Side-chain requirements of a minibinder against a bacterial transcriptional regulator

A binder for this site must cover nonpolar side chains on a set of strands and a neighbouring helix while accommodating the charged, mostly acidic groups around them. Burying nonpolar surface is generally favorable, but taking water away from a charge is costly unless a polar partner replaces it. The target is a transcriptional regulator from Pseudomonadota, and the binder is a helical protein of 83 residues.

Target sequence: MAKSTINQAVRIFYDKAVLPDGGIVEMVIWQVPEPVPPTTHGLKYRLFYGKDGERIVGYDNERGKGDHRHFKSRETAYRFVSSEKLVADFLADVDKARGDA

Starting binder sequence: VSVEELERDYAEFERAYRRFLRNPSEEGAREARRAFEKLNRNLDEALREELKDRPELRFKFQLAQMQAKIEHFLVRQIIEALR

In silico complex, binder last:
């Protein structure tokens, strides 16, 4: 029990909101005992903005692809700097995606 | 709570946050916390009332609130690490 608790991700930040367009924003950041390969930082995250059952903006580093950004139909590598910058970049994309609608 | 008040609250928090990042201290963390709490309370109120029929402003301020939350979380993380 203590071993599995020590080896588990700890959720360190969470926020969720329903935006005026009916879209959902959910942000989750975990601190992990070992970096998620191929990254070297100690965070695991999933930042999501979606509307009408479709993801529009996503930032995550799950599944071994490293830090990744999804914006509409594009998926690109993302250069992780900090959790503050991660959230700022994500929220800027959310605002941009809304303005393009 | 007016849009002008929200703008001032946000600017005050951002200044306190940036001052803290430049020179972390217990007093700076307390200043940032006070500014965040004032901003967050006023945002919660405005989103219920003043902004309820103004979707462009609601969108702007909901995103700003989320950004302020992560920044305040970072202040807490930094000061705890320095203790």

All structures and binding changes here are computed rather than measured, and reflect how a predictive model rates each variant's interface. The starting design lays its third helix across the site, while its first helix reaches target Glu84. Each mutant is made from and compared with the current lead, the best design so far.

The short version for Tyr17 to Arg, in the binder's first helix: predicted binding is far worse. The tyrosine rests against target Glu84 and hydrogen-bonds to it. Arginine could in principle pair with that carboxylate, but the model cannot place the mutant reliably, which suggests that a complementary charge does not replace the ring.

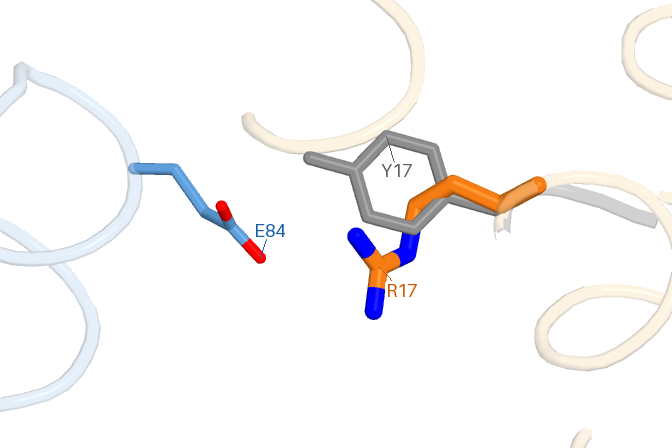
Tyr17 to Arg overlaid on the earlier pose beside target Glu84, with the old side chain in gray, the new one in orange and target residues in blue. The close-ups each come from a single predicted structure, whose polar contacts are dashed; the text follows the consensus of the predictions, so the two can differ.

By the model's reckoning, the Leu63 to Phe mutant is a far weaker binder than the current lead. Leu63, on the third helix, lies against target Asp95. The phenylalanine instead meets target Ile12 and Phe13, with the binder docked differently, so the ring may be too bulky for the original seat.

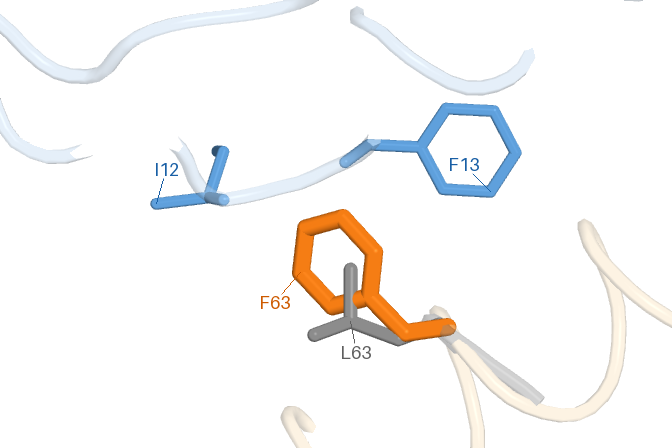
Leu63 to Phe with target Ile12 and Phe13, the old binder overlaid on the new pose.

Against the current lead, Lys69 to Asn likely wins on predicted binding. The third-helix lysine contacts target Phe13 and forms a salt bridge with Asp15. Asparagine keeps the Phe13 contact, and both packs against and hydrogen-bonds to Asp15. A short amide may fit this strand surface at less cost than a long, flexible cation. This mutant becomes the current lead.

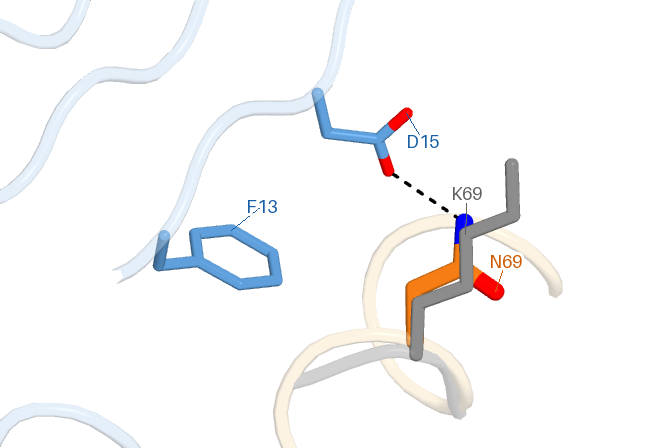
Lys69 to Asn with target Phe13 and Asp15.

The predicted affinity conferred by Phe73 to Leu roughly equals that of the current lead. One helical turn beyond Asn69, the ring covers target Ile12 and Phe13. Leucine reaches only Phe13, and binder Asn69 stops packing against target Asp15. A smaller hydrophobic group appears sufficient here, but the lead keeps Phe73.

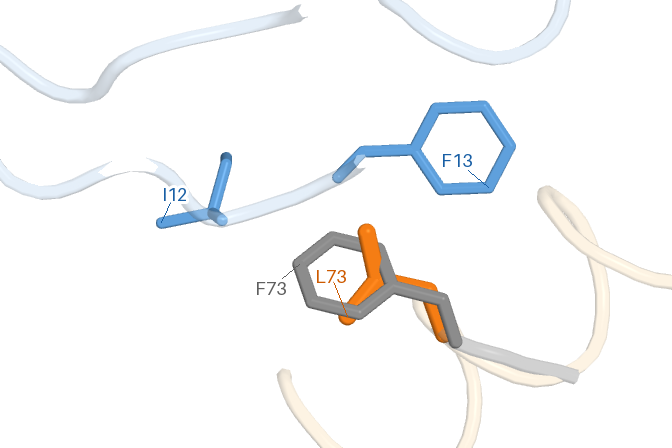
Phe73 to Leu with target Ile12 and Phe13.

The takeaway for Gln77 to Leu is that modelled binding deteriorates sharply. At this position, late in the third helix, either side chain only grazes target Ile12. Binder Asn69 loses its packing against target Asp15, but the previous mutant tolerates that same loss. The contacts do not explain this result.

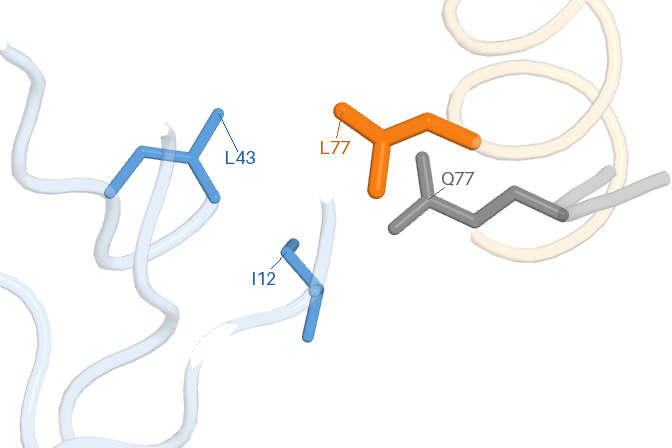
Gln77 to Leu with target Ile12 and Leu43.

For Phe59 to His, in short, the prediction is much worse binding. Near the start of the third helix, Phe59 sits against target Leu19, Pro20, Asp21 and Arg98. Histidine finds no consistent partner, and the binder shifts to another pose. The smaller, more polar ring is probably a poor match for the leucine and proline surface.

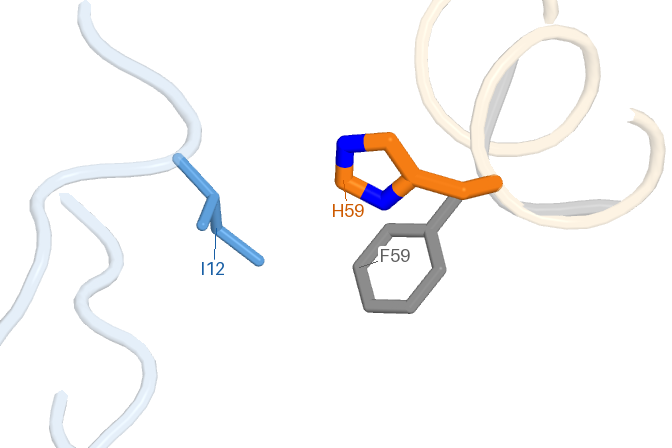
Phe59 to His with target Ile12, the old binder overlaid on the new pose.

The model rates the Leu63 to Arg mutant a much weaker binder than the current lead. In the lead, Leu63 touches target Leu19, Val94 and Asp95. Arginine contacts Leu91 and gains a salt bridge to Asp95, but leaves Leu19 and Val94. Binder Gln62 also loses its contact with target Leu19, and binder Met66 those with target Asp15 and Lys16. The new ion pair apparently cannot repay the disturbed packing.

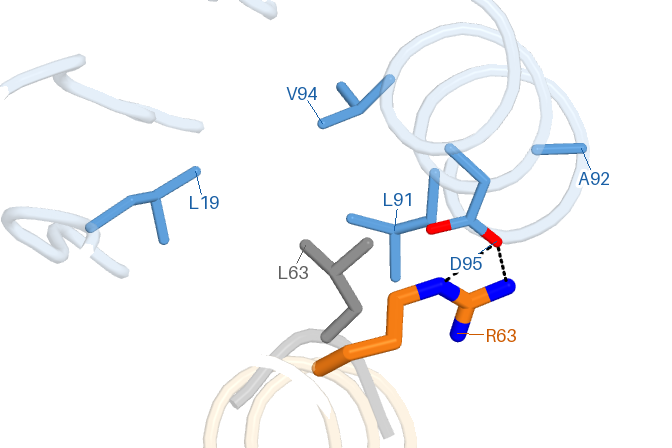
Leu63 to Arg with target Leu19, Leu91, Ala92, Val94 and Asp95.

Set against the current lead, Gln67 to Met is predicted to lose heavily on binding. Midway along the third helix, the glutamine lies against target Ala88 and hydrogen-bonds to its backbone. Methionine has similar reach but cannot donate that bond, and the mutant has no dependable docking geometry. The amide may help to seat this version of the binder.

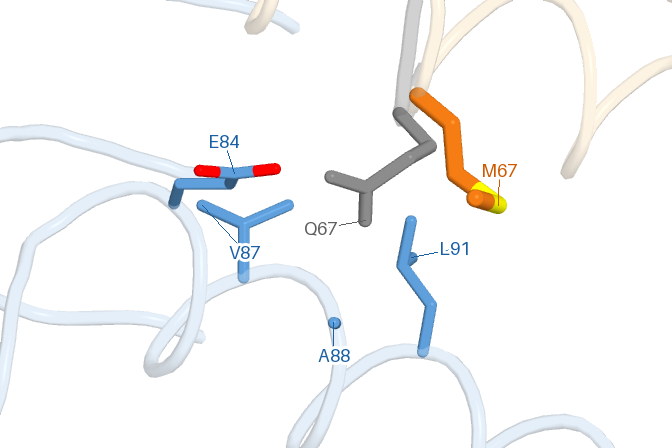
Gln67 to Met overlaid on the earlier pose, with target Glu84, Val87, Ala88 and Leu91.

The computed affinity with Met66 to Val trails that of the current lead by a wide margin. Binder Met66 lies at the centre of the site, touching Asp15, Lys16, Ala17, Val25 and Met27 on the target's strands and Leu91 on its helix. With valine, the model settles on no trustworthy complex. A short, branched side chain probably cannot span this pocket.

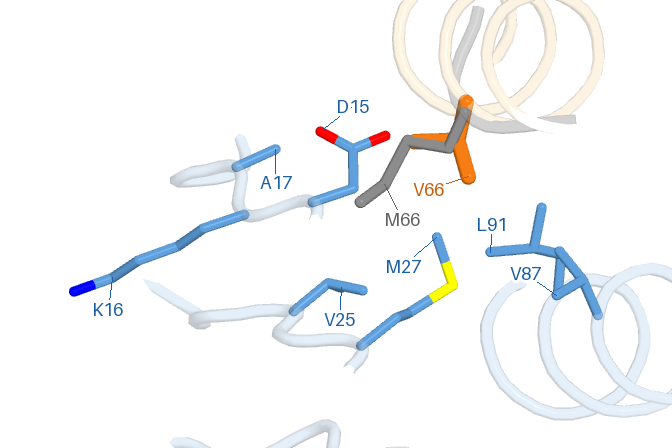
Met66 to Val overlaid on the earlier pose, with target Asp15, Lys16, Ala17, Val25, Met27, Val87 and Leu91.

The upshot of Gln62 to Phe is that predicted binding falls steeply. This third-helix glutamine hydrogen-bonds to the backbone of target Val18 and touches Leu19. Phenylalanine gives up the bond and lies against Leu19 and Pro20, while binder Leu63 loses target Val94. The rigid ring may disturb neighbouring packing, although this mutant alone cannot separate that effect from the missing bond.

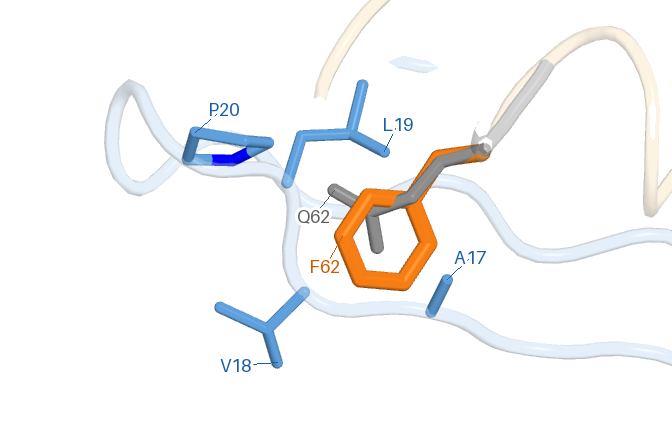
Gln62 to Phe with target Ala17, Val18, Leu19 and Pro20.

In brief, Met66 to Ile is expected to give worse binding. The binder docks in another way, and the isoleucine meets target Phe13, Ser83, Glu84 and Val87 instead of the pocket around Val25, Met27 and Leu91. Together with the valine result, this suggests that hydrophobicity is not enough and that methionine's length and flexibility matter.

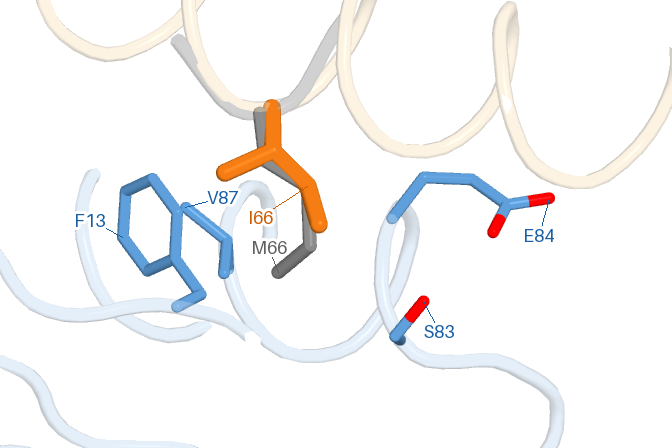
Met66 to Ile with target Phe13, Ser83, Glu84 and Val87, the old binder overlaid on the new pose.

By the model's estimate, the Met66 to Glu mutant binds far more weakly than the current lead. No reliable complex emerges. Glutamate approaches methionine in length, but in the same pocket it would bury a carboxylate among nonpolar groups and near target Asp15, a likely source of the penalty.

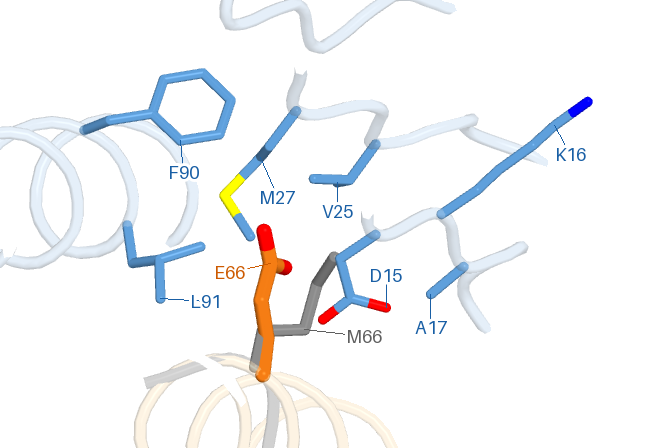
Met66 to Glu overlaid on the earlier pose, with target Asp15, Lys16, Ala17, Val25, Met27, Phe90 and Leu91.

Compared with the current lead, Met66 to Asp loses badly on predicted binding. The binder's placement is again uncertain. Aspartate carries glutamate's charge on a shorter chain, so it presumably offers neither the reach nor the nonpolar surface with which methionine links the target's strands and helix.

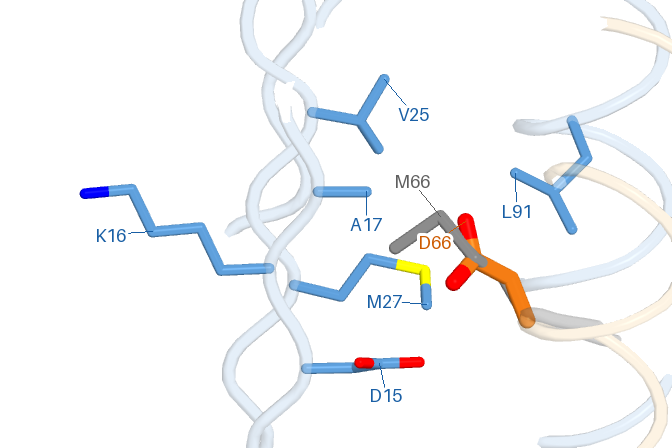
Met66 to Asp overlaid on the earlier pose, with target Asp15, Lys16, Ala17, Val25, Met27 and Leu91.

The modelled affinity conferred by Gln67 to Ile falls far below that of the current lead. The hydrogen bond and packing at target Ala88 disappear, the pose changes, and isoleucine makes no lasting contact. Both nonpolar replacements of Gln67 thus fare poorly, consistent with a role for its polar group in this lead.

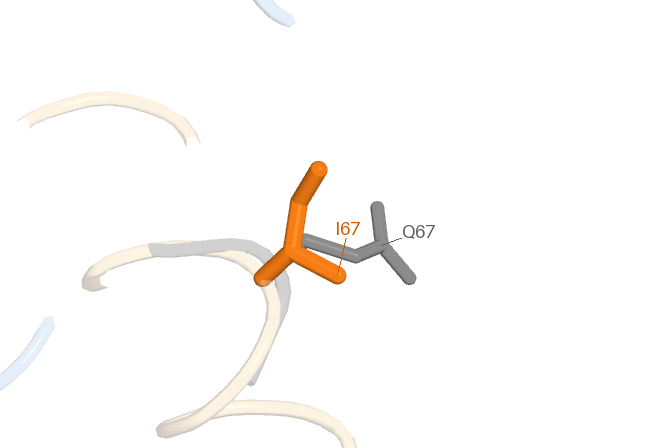
Gln67 to Ile, the old binder overlaid on the new pose, with no target residue near enough to be drawn.

The takeaway for Ile70 to Phe is that predicted binding improves. On the third helix, Ile70 contacts target Phe13, Ser83 and Val87. Phenylalanine keeps these and also reaches target Ile29, probably filling the hydrophobic space more completely. The gain comes even though binder Asn69 leaves target Phe13 and binder Gln67 loses its hydrogen bond and packing at target Ala88, so that bond is not required in every background. This mutant becomes the current lead, carrying both Asn69 and Phe70.

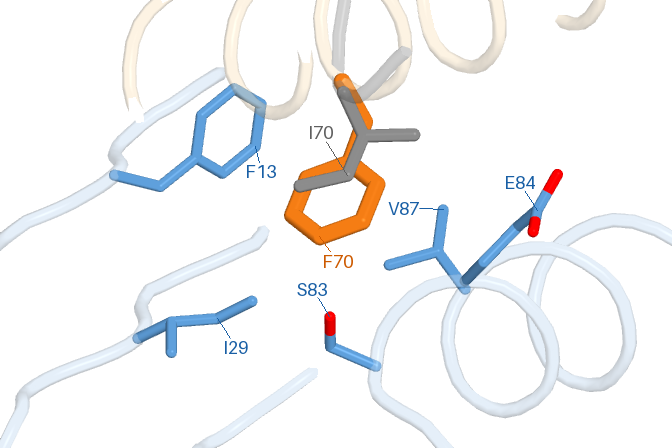
Ile70 to Phe with target Phe13, Ile29, Ser83, Glu84 and Val87.

The short version for Gln62 to Val: likely no change in predicted binding. Valine keeps the contact with target Leu19 but cannot hydrogen-bond to the Val18 backbone. That bond seems dispensable in this lead, which points toward ring bulk as the earlier difficulty with phenylalanine at position 62. The lead retains Gln62.

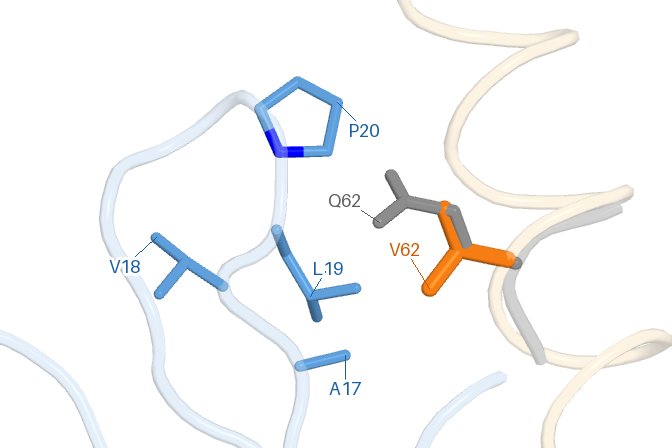
Gln62 to Val with target Ala17, Val18, Leu19 and Pro20.

By the model's reckoning, the Asn69 to Tyr mutant is about as good a binder as the current lead. The hydrogen bond to target Asp15 is gone, and the binder docks differently, with tyrosine against target Glu84, Val87 and Ala88. The tie therefore says little about how tyrosine would fit beside Asp15, and the mutation is not carried forward.

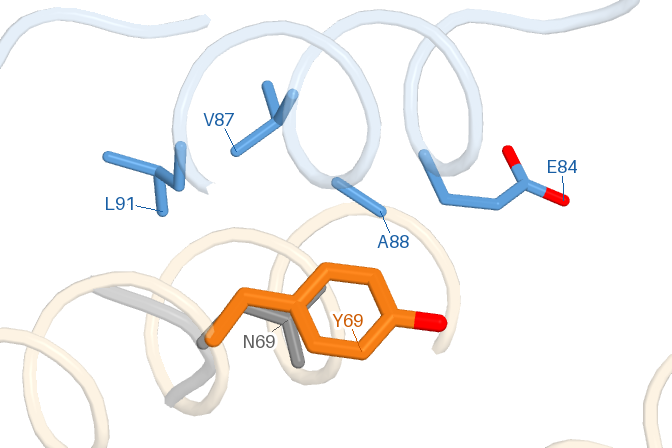
Asn69 to Tyr with target Glu84, Val87, Ala88 and Leu91, the old binder overlaid on the new pose.

Against the current lead, Gln62 to Met likely ties on computed binding. Methionine gives up the hydrogen bond to target Val18 and touches Leu19 and Pro20. Phenylalanine reaches the same residues at a large cost, so a flexible chain may be easier to accommodate, although the two are tested in different leads. The current lead is unchanged.

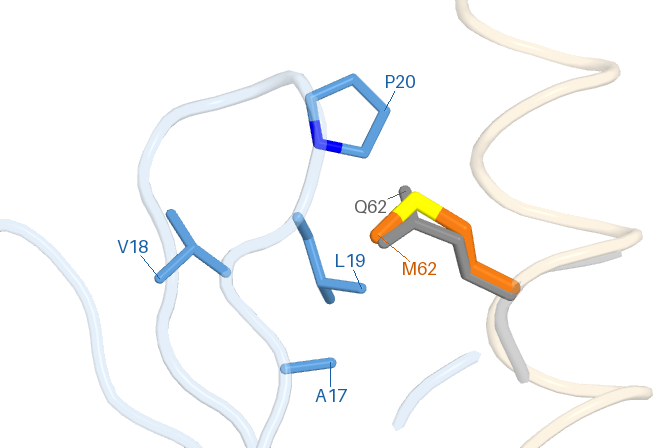
Gln62 to Met with target Ala17, Val18, Leu19 and Pro20.

The best design overall combines Lys69 to Asn with Ile70 to Phe. It is predicted to bind far better than the starting design, and its interface is modelled with confidence.

Final binder sequence: VSVEELERDYAEFERAYRRFLRNPSEEGAREARRAFEKLNRNLDEALREELKDRPELRFKFQLAQMQANFEHFLVRQIIEALR

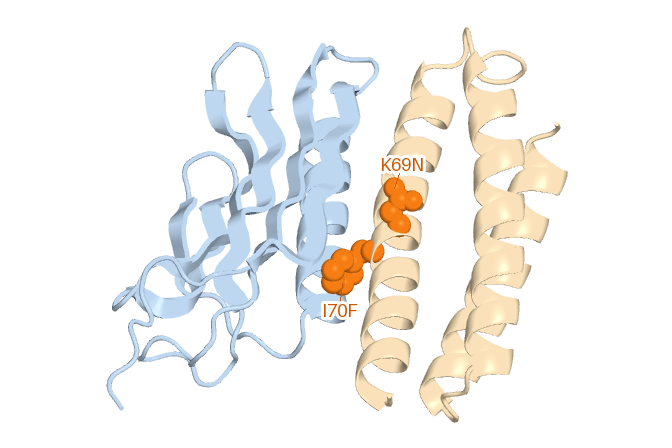
The whole final complex, with the target in pale blue, the binder in pale orange and the mutated side chains, Asn69 and Phe70, as orange spheres.

The predictions favor a binder whose third helix presents a closely fitted hydrophobic face. Phe59 covers target Leu19 and Pro20, Leu63 meets target Leu19 and Val94, and the long, unbranched Met66 extends between target Val25, Met27 and Leu91. An aromatic ring at binder position 70 fills the space by target Phe13, Ile29 and Val87, while position 73 accepts phenylalanine or leucine against target Phe13.

Around this face, the predictions favor binder Tyr17 beside target Glu84, and asparagine over lysine at binder position 69 beside target Asp15. Binder position 62 tolerates glutamine, valine or methionine. Glutamine is preferred to the nonpolar residues tried at binder positions 67 and 77, although the final contacts do not show why. The binder changes to avoid are branched or acidic residues at 66, phenylalanine at 62 or 63, histidine at 59, and arginine at 17 or 63, even with a target carboxylate nearby.